A histidine on an alanine-rich helix marked the site where a nanobody met its target, the thiosulfate sulfurtransferase GlpE from Mycobacteriales. Every structure and outcome here was computed rather than measured, so read each effect on binding as a prediction.

The target sequence: MSRIDRILDAARSRYRRLPADEVPEALRRGAVLVDIRPQAQRAREGEVPGALVIERNVLEWRCDPTSDARLPQAVDDDVEWVILCSEGYTSSLAAAVLLDLGLHRATDVIGGYHALQAAVLLAELEPLGRC

The starting nanobody, numbered sequentially rather than by an antibody scheme: EVQLVESGGGLVQPGGSLTLSCAASGSTSNILLTAWYRQAPGKKRELVAGILSSGRTKYMDSVKGRFTISRDNAKNSVYLQMNSLRAEDTAVYYCAAYALGPGPGGGLAEYWGQGTLVTVSS

Here is the predicted structure of the unmutated complex.
Amino acid sequence: MSRIDRILDAARSRYRRLPADEVPEALRRGAVLVDIRPQAQRAREGEVPGALVIERNVLEWRCDPTSDARLPQAVDDDVEWVILCSEGYTSSLAAAVLLDLGLHRATDVIGGYHALQAAVLLAELEPLGRC
Amino acid sequence: EVQLVESGGGLVQPGGSLTLSCAASGSTSNILLTAWYRQAPGKKRELVAGILSSGRTKYMDSVKGRFTISRDNAKNSVYLQMNSLRAEDTAVYYCAAYALGPGPGGGLAEYWGQGTLVTVSS
């Protein structure tokens, strides 16, 4: 097991990760879905309607309710931040850092954008590889 | 990388039952969705049923109440129980898996089995 895999496992042990098909319910209860992918990845892979875009390099300052750089959504420590990346790796590390800040409801999406994509494909009854 | 092996196809009379199996090997923990498709001669391949890694399922309307998709994680297998079979269910049935590639940056990959023929006739 690599050092980064151990750090990843440790991060994931601190909270319950969110399955992609539970994201709609999280949004209904007021969670803020955050897409931390760089613009180039979003352009290649697809946008997520309803997600707040905060790229990884500034995430902590945008989500910290005590930061002068905070976004309007960062109202207190009780915001449910749901972090999304492409495959669900860096989003776990990001969620753990938000927990370190006291944002105790921070979590991430298992399988990232691609898991959301798979859930949409099932709902739309379309095979991926038809082209 | 994921490899899929289907089994369970065959000839059955109308009203009969078959169970299809899809055994997965390789990087099976990365599978996000497993689905059964079917293709009758001269028709487009269509989704029959699917199961997400979370356990959520979906069925095409014409098979609801007759077909059940299930997963056995210990055996890395997905099953399609087909009951009350009709002539219109005759097709080659394919198992497909949609999985994350290895490590960060691997993307989403699509894997297919070879297909198993189901024939429903008197």

At the outset, the binder's L32, L100 and L108 surrounded that histidine, target H114. The CDR2 loop spanned target D21 and the stretch from A119 to L125, while CDR3 glycines made backbone hydrogen bonds to target E87. Each step began from the best design so far.

The first step paired Y98V with P104M, and the variant was predicted to bind about equally well. Valine touched target L128 as tyrosine had, and methionine took over from proline against target Y89, so neither contact seemed to need its original side chain. The starting design stayed.

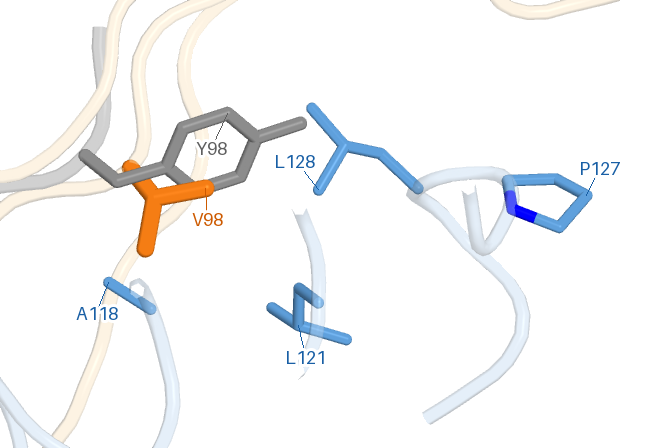
Y98V near target A118, L121, P127 and L128, with the old side chain gray, the new one orange and target residues blue. Only one of the repeated predictions is pictured each time, with dashes for its possible hydrogen bonds; the description keeps to bonds found in a majority of the models.

With G105R and L108Y in place, the binder was expected to bind worse. G105 had hydrogen-bonded to target E87, and L108 had rested on target H114 and Q117, but the variant could not be placed reliably. Added bulk may have been responsible, and both replacements were dropped.

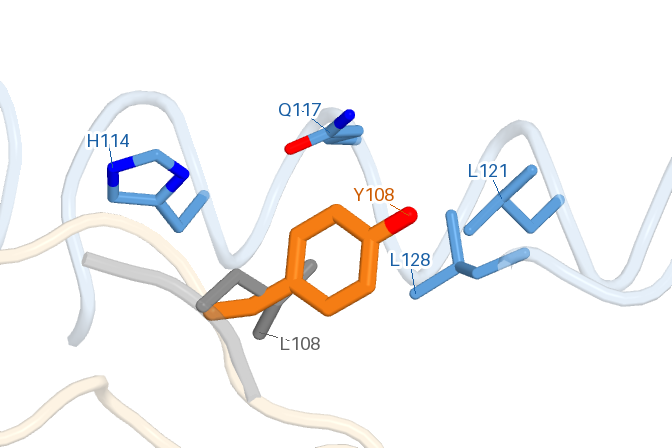
L108Y laid onto the earlier design's pose, beside target H114, Q117, L121 and L128.

Next came R56K with L100S, and the prediction was enhanced binding. Lysine kept a positive charge against target D21, while the smaller serine stayed on target H114 and let go of E87. The pose shifted, bringing binder L52 and L108 onto target A118 and giving up some contacts, including those of P104 and G105 with target Y89 and E87. Removing a greasy side chain from beside an acid may have helped, but neither replacement was tested alone. Both were carried forward.

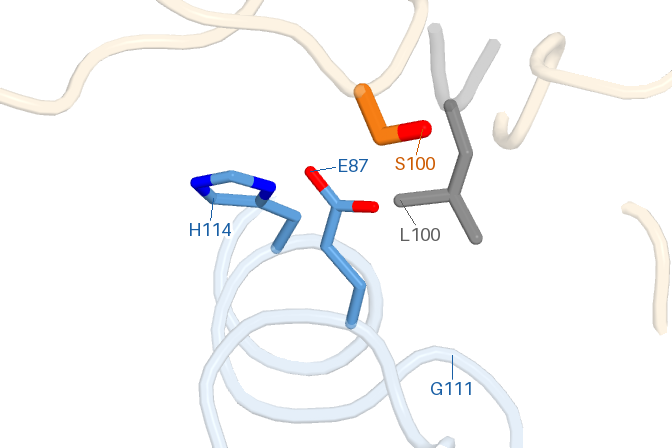
L100S with target E87, G111 and H114.

S53Y appeared highly beneficial to predicted binding. Serine had made no lasting contact, whereas tyrosine lay against target A20, I110 and A115 and hydrogen-bonded to the backbone of A20 and I110. Its ring probably filled a nonpolar niche while holding the hydroxyl where serine could not reach. Binder S54 also gained contact with target P19, and S100 formed a hydrogen bond to target H114. Y53 joined the best design so far.

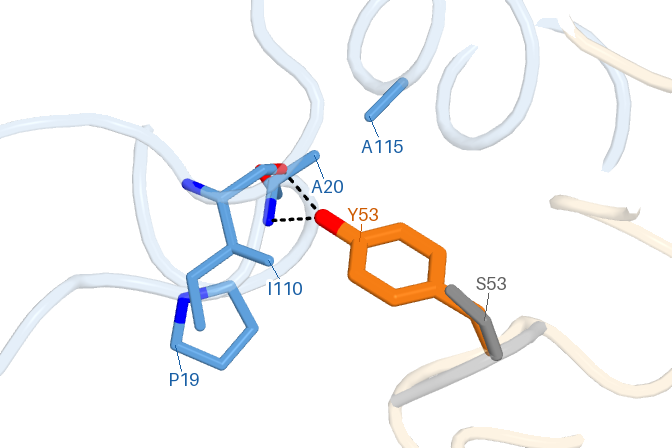
S53Y with target P19, A20, I110 and A115.

When Y53S was combined with Y98L, the modelled grip loosened sharply. Serine surrendered all of Y53's contacts, the pose moved, and binder S100 left target H114. L98 reached target A118 and L128, where Y98 by now had no stable contact, but this evidently could not make up the loss. Neither replacement was kept.

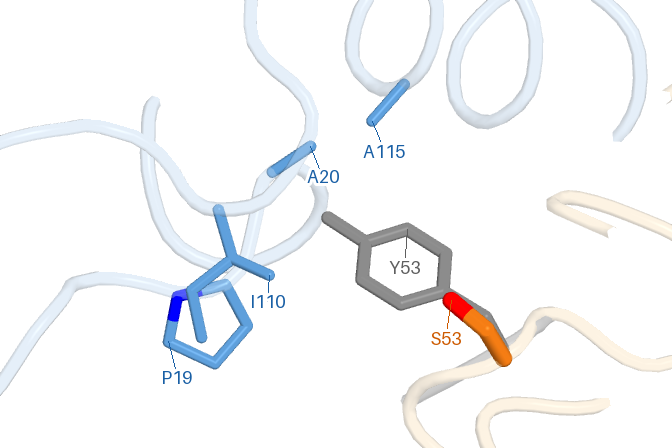
Y53S beside target P19, A20, I110 and A115.

The computed verdict on G50N was greatly reduced binding. Glycine had only grazed target L122, and with asparagine no dependable pose emerged. There may have been little room for a side chain so close to the helix. Glycine stayed.

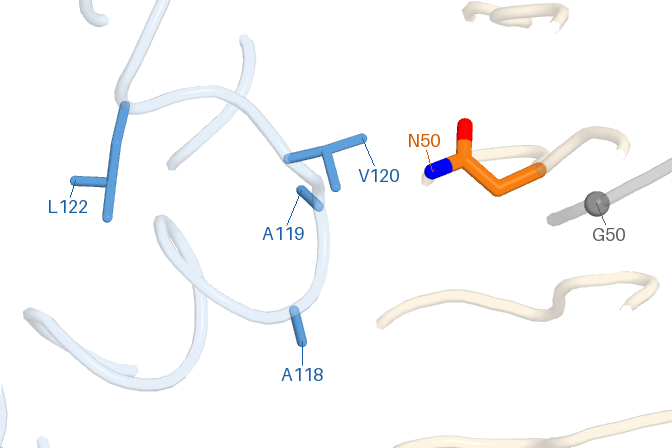
G50N with target A118, A119, V120 and L122.

The G105Y variant was predicted to bind about as well as the best design so far. Glycine had brushed target R44 and E45, and tyrosine settled against R44. Aromatic rings often pair well with arginine, but this contact brought no evident gain, and the replacement was left behind.

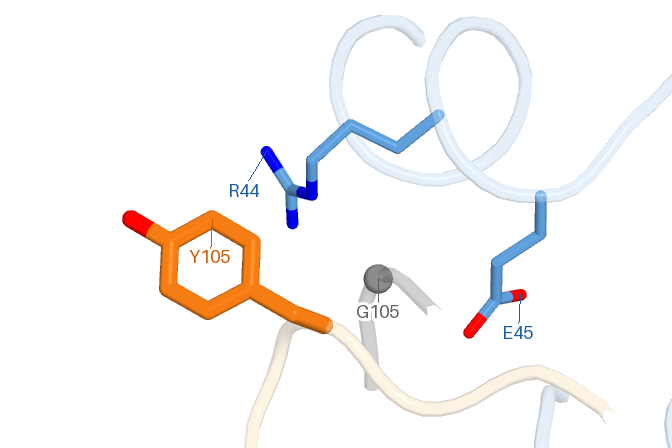
G105Y with target R44 and E45.

With L108N in place, expected binding remained about the same. Leucine had covered target H114, Q117 and A118; asparagine kept only H114 but added a hydrogen bond to it. Binder S100 lost its own bond to that histidine, while other CDR3 residues picked up target A118, Y89 and E87. Gains and losses plausibly cancelled, and leucine was retained.

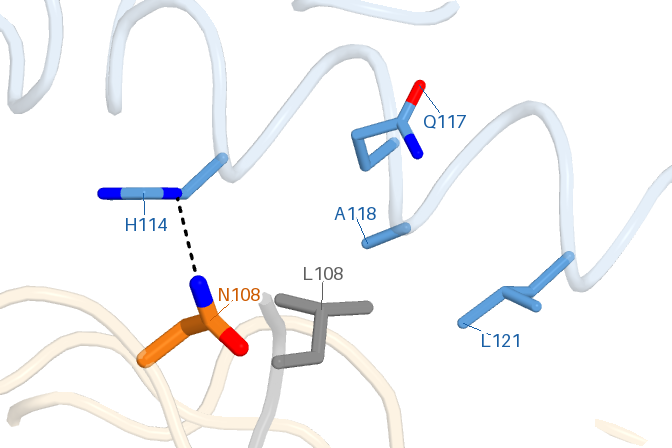
L108N with target H114, Q117, A118 and L121.

For Y53Q, the prediction was much weaker binding. Glutamine can form hydrogen bonds, yet it held none of tyrosine's contacts with target A20, I110 and A115. A flexible polar chain seemed a poor substitute for the rigid ring, despite new hydrogen bonds elsewhere to target L125 and Q117. The replacement was discarded.

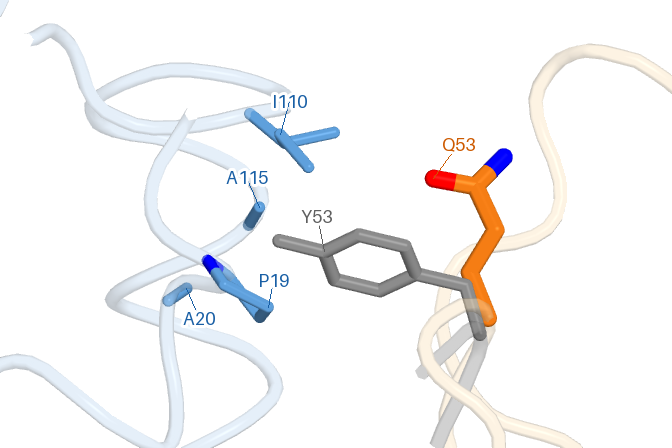
Y53Q with target P19, A20, I110 and A115.

Y98F with P104N appeared inconsequential for modelled binding. Neither original residue had a persistent contact in the best design so far. Phenylalanine found target L121, asparagine found no partner, and binder S100 lost its hydrogen bond to target H114. The new nonpolar contact brought no net benefit, and the pair was not adopted.

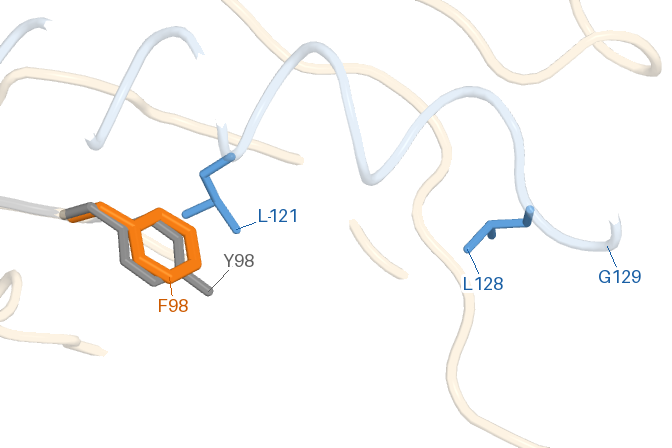
Y98F with target L121, L128 and G129.

The predicted grip of the Y53M variant was far looser. Methionine merely skimmed target I110, losing both the backbone hydrogen bonds and the packing against target A20 and A115. Hydrophobicity alone therefore seemed insufficient. Together with serine and glutamine, this suggested that the niche rewarded tyrosine's combination of shape and hydroxyl, and Y53 stayed.

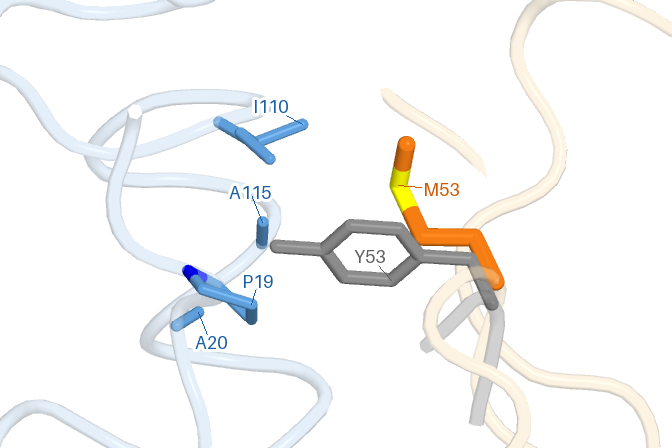
Y53M with target P19, A20, I110 and A115.

The verdict on L52F with S100D was a large drop in predicted binding. Phenylalanine kept leucine's contacts with target D21, A118 and A119 and added A20 and L122. Aspartate hydrogen-bonded to target H114 as serine had, but placed a negative charge near target E87. Repulsion was a plausible cause, although the larger ring could also have contributed. Both were dropped.

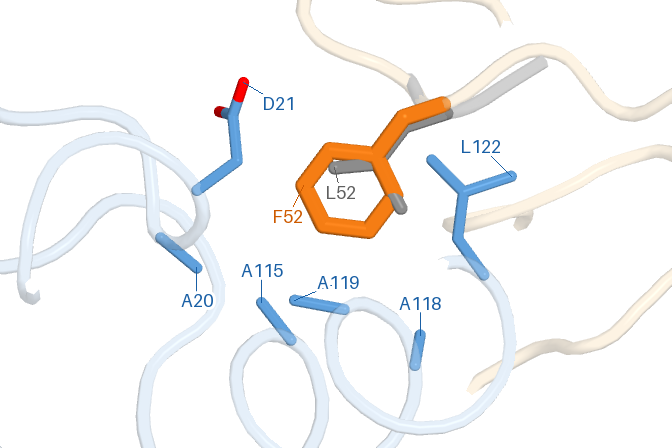
L52F with target A20, D21, A115, A118, A119 and L122.

The variant carrying L33I and E110L was computed to bind much worse. Isoleucine retained leucine's contacts with target L121 and L122 and added A118, while binder position 110 had no regular partner before or after. The bond from binder S100 to target H114 disappeared, but that had also happened in neutral steps. The contacts did not explain this result, and neither replacement was kept.

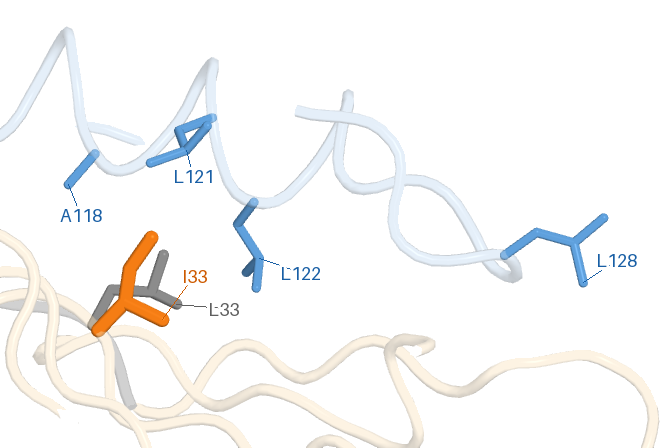
L33I with target A118, L121, L122 and L128.

With P104Q in place, the binder was expected to bind much as before. Neither proline nor glutamine engaged the target consistently. Binder S100 again lost its hydrogen bond to target H114, a further sign that this bond was dispensable. The best design so far was unchanged.

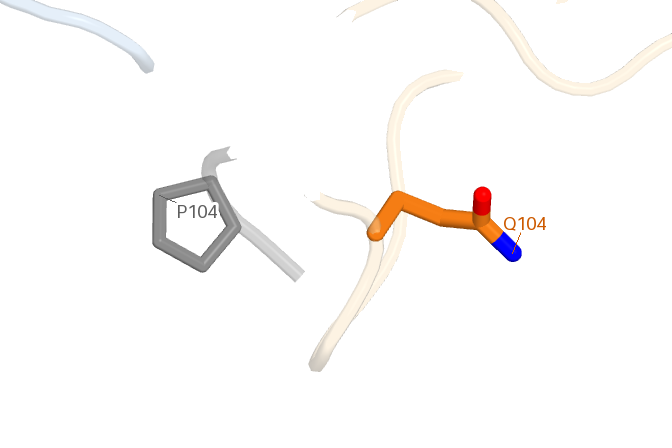
P104Q, with the old binder laid onto the new pose and no target residue near enough to draw.

Another step joined L33F to K58Q, and the prediction was severely reduced binding. Phenylalanine kept target L122 but lost L121. Glutamine still lay along target L122 and L125, without lysine's hydrogen bond to the backbone of target A123, and binder S100 came away from target H114. Either replacement could have disturbed the fit along the helix, and both were set aside.

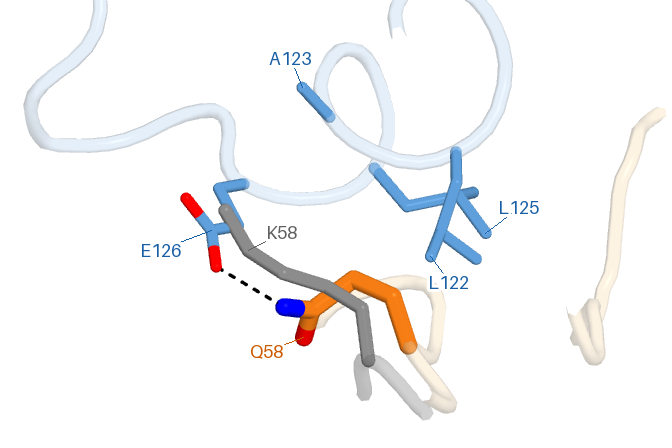
K58Q with target L122, A123, L125 and E126.

L32P with G101F appeared strongly detrimental to computed binding. Proline held target H114 but lost leucine's contact with A115, while binder position 101 made no lasting contact in either form. Binder Y53, though unchanged, lost its hydrogen bonds to target A20 and I110. Proline may have reshaped CDR1 and unseated the tyrosine, but an effect of the phenylalanine could not be excluded. Neither was carried forward.

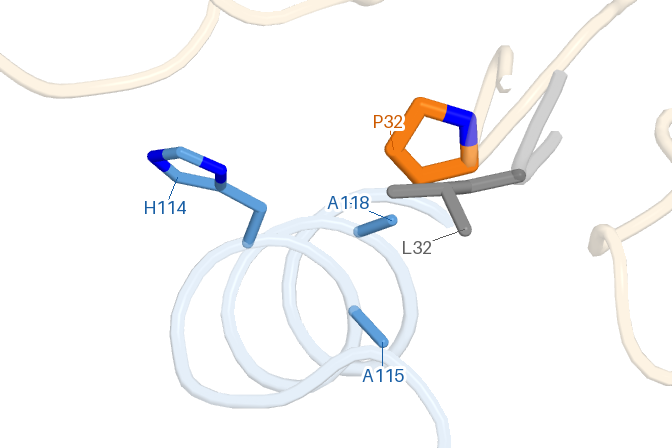
L32P with target H114, A115 and A118.

With G50R and E110S, the modelled grip slackened greatly. G50 had lightly touched target L122, binder E110 had had no stable partner, and the variant gave no trustworthy pose. As with asparagine, crowding at position 50 was a reasonable inference, though less certain with a second replacement present. The pair was rejected.

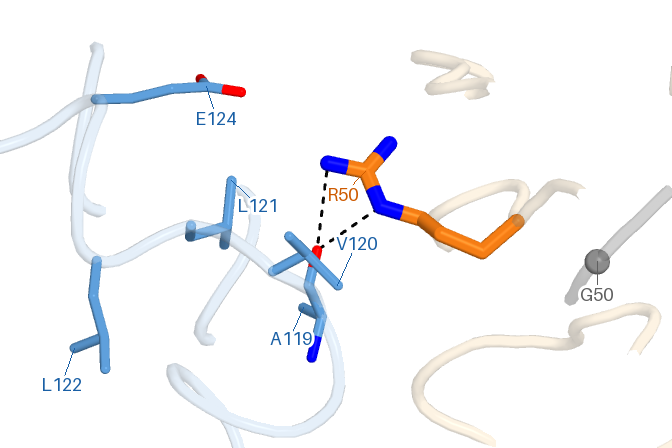
G50R with target A119, V120, L121, L122 and E124.

The best design overall carried R56K, L100S and S53Y. It was predicted to bind far better than the starting nanobody, with a confidently modelled interface.

Its sequence: EVQLVESGGGLVQPGGSLTLSCAASGSTSNILLTAWYRQAPGKKRELVAGILYSGKTKYMDSVKGRFTISRDNAKNSVYLQMNSLRAEDTAVYYCAAYASGPGPGGGLAEYWGQGTLVTVSS

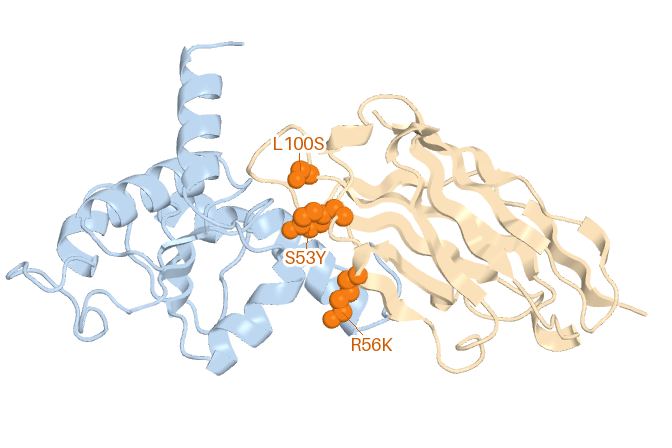
The whole final complex, with the target pale blue, the binder pale orange and the side chains of Y53, K56 and S100 as orange spheres.

Above all, the predictions favored tyrosine at binder position 53, lying against target A20, I110 and A115 and hydrogen-bonding to the target backbone; serine, glutamine and methionine all fell far short. Around it, the favored design used leucines at 32, 33 and 52 to cover the target helix, S54 and K56 to meet target D21, and K58 to reach the backbone of target A123. Beside target H114 it had a small, uncharged serine at 100 and a leucine at 108, where asparagine did about as well. The preferences at 32, 33, 52, 56, 58 and 100 remained tentative, since they came from paired replacements.

The predictions argued against adding a side chain at binder position 50, bringing a negative charge near target E87, or making loop changes that dislodged binder Y53. Extra contacts from binder positions 98 and 105, like new side chains at 104, brought no predicted gain.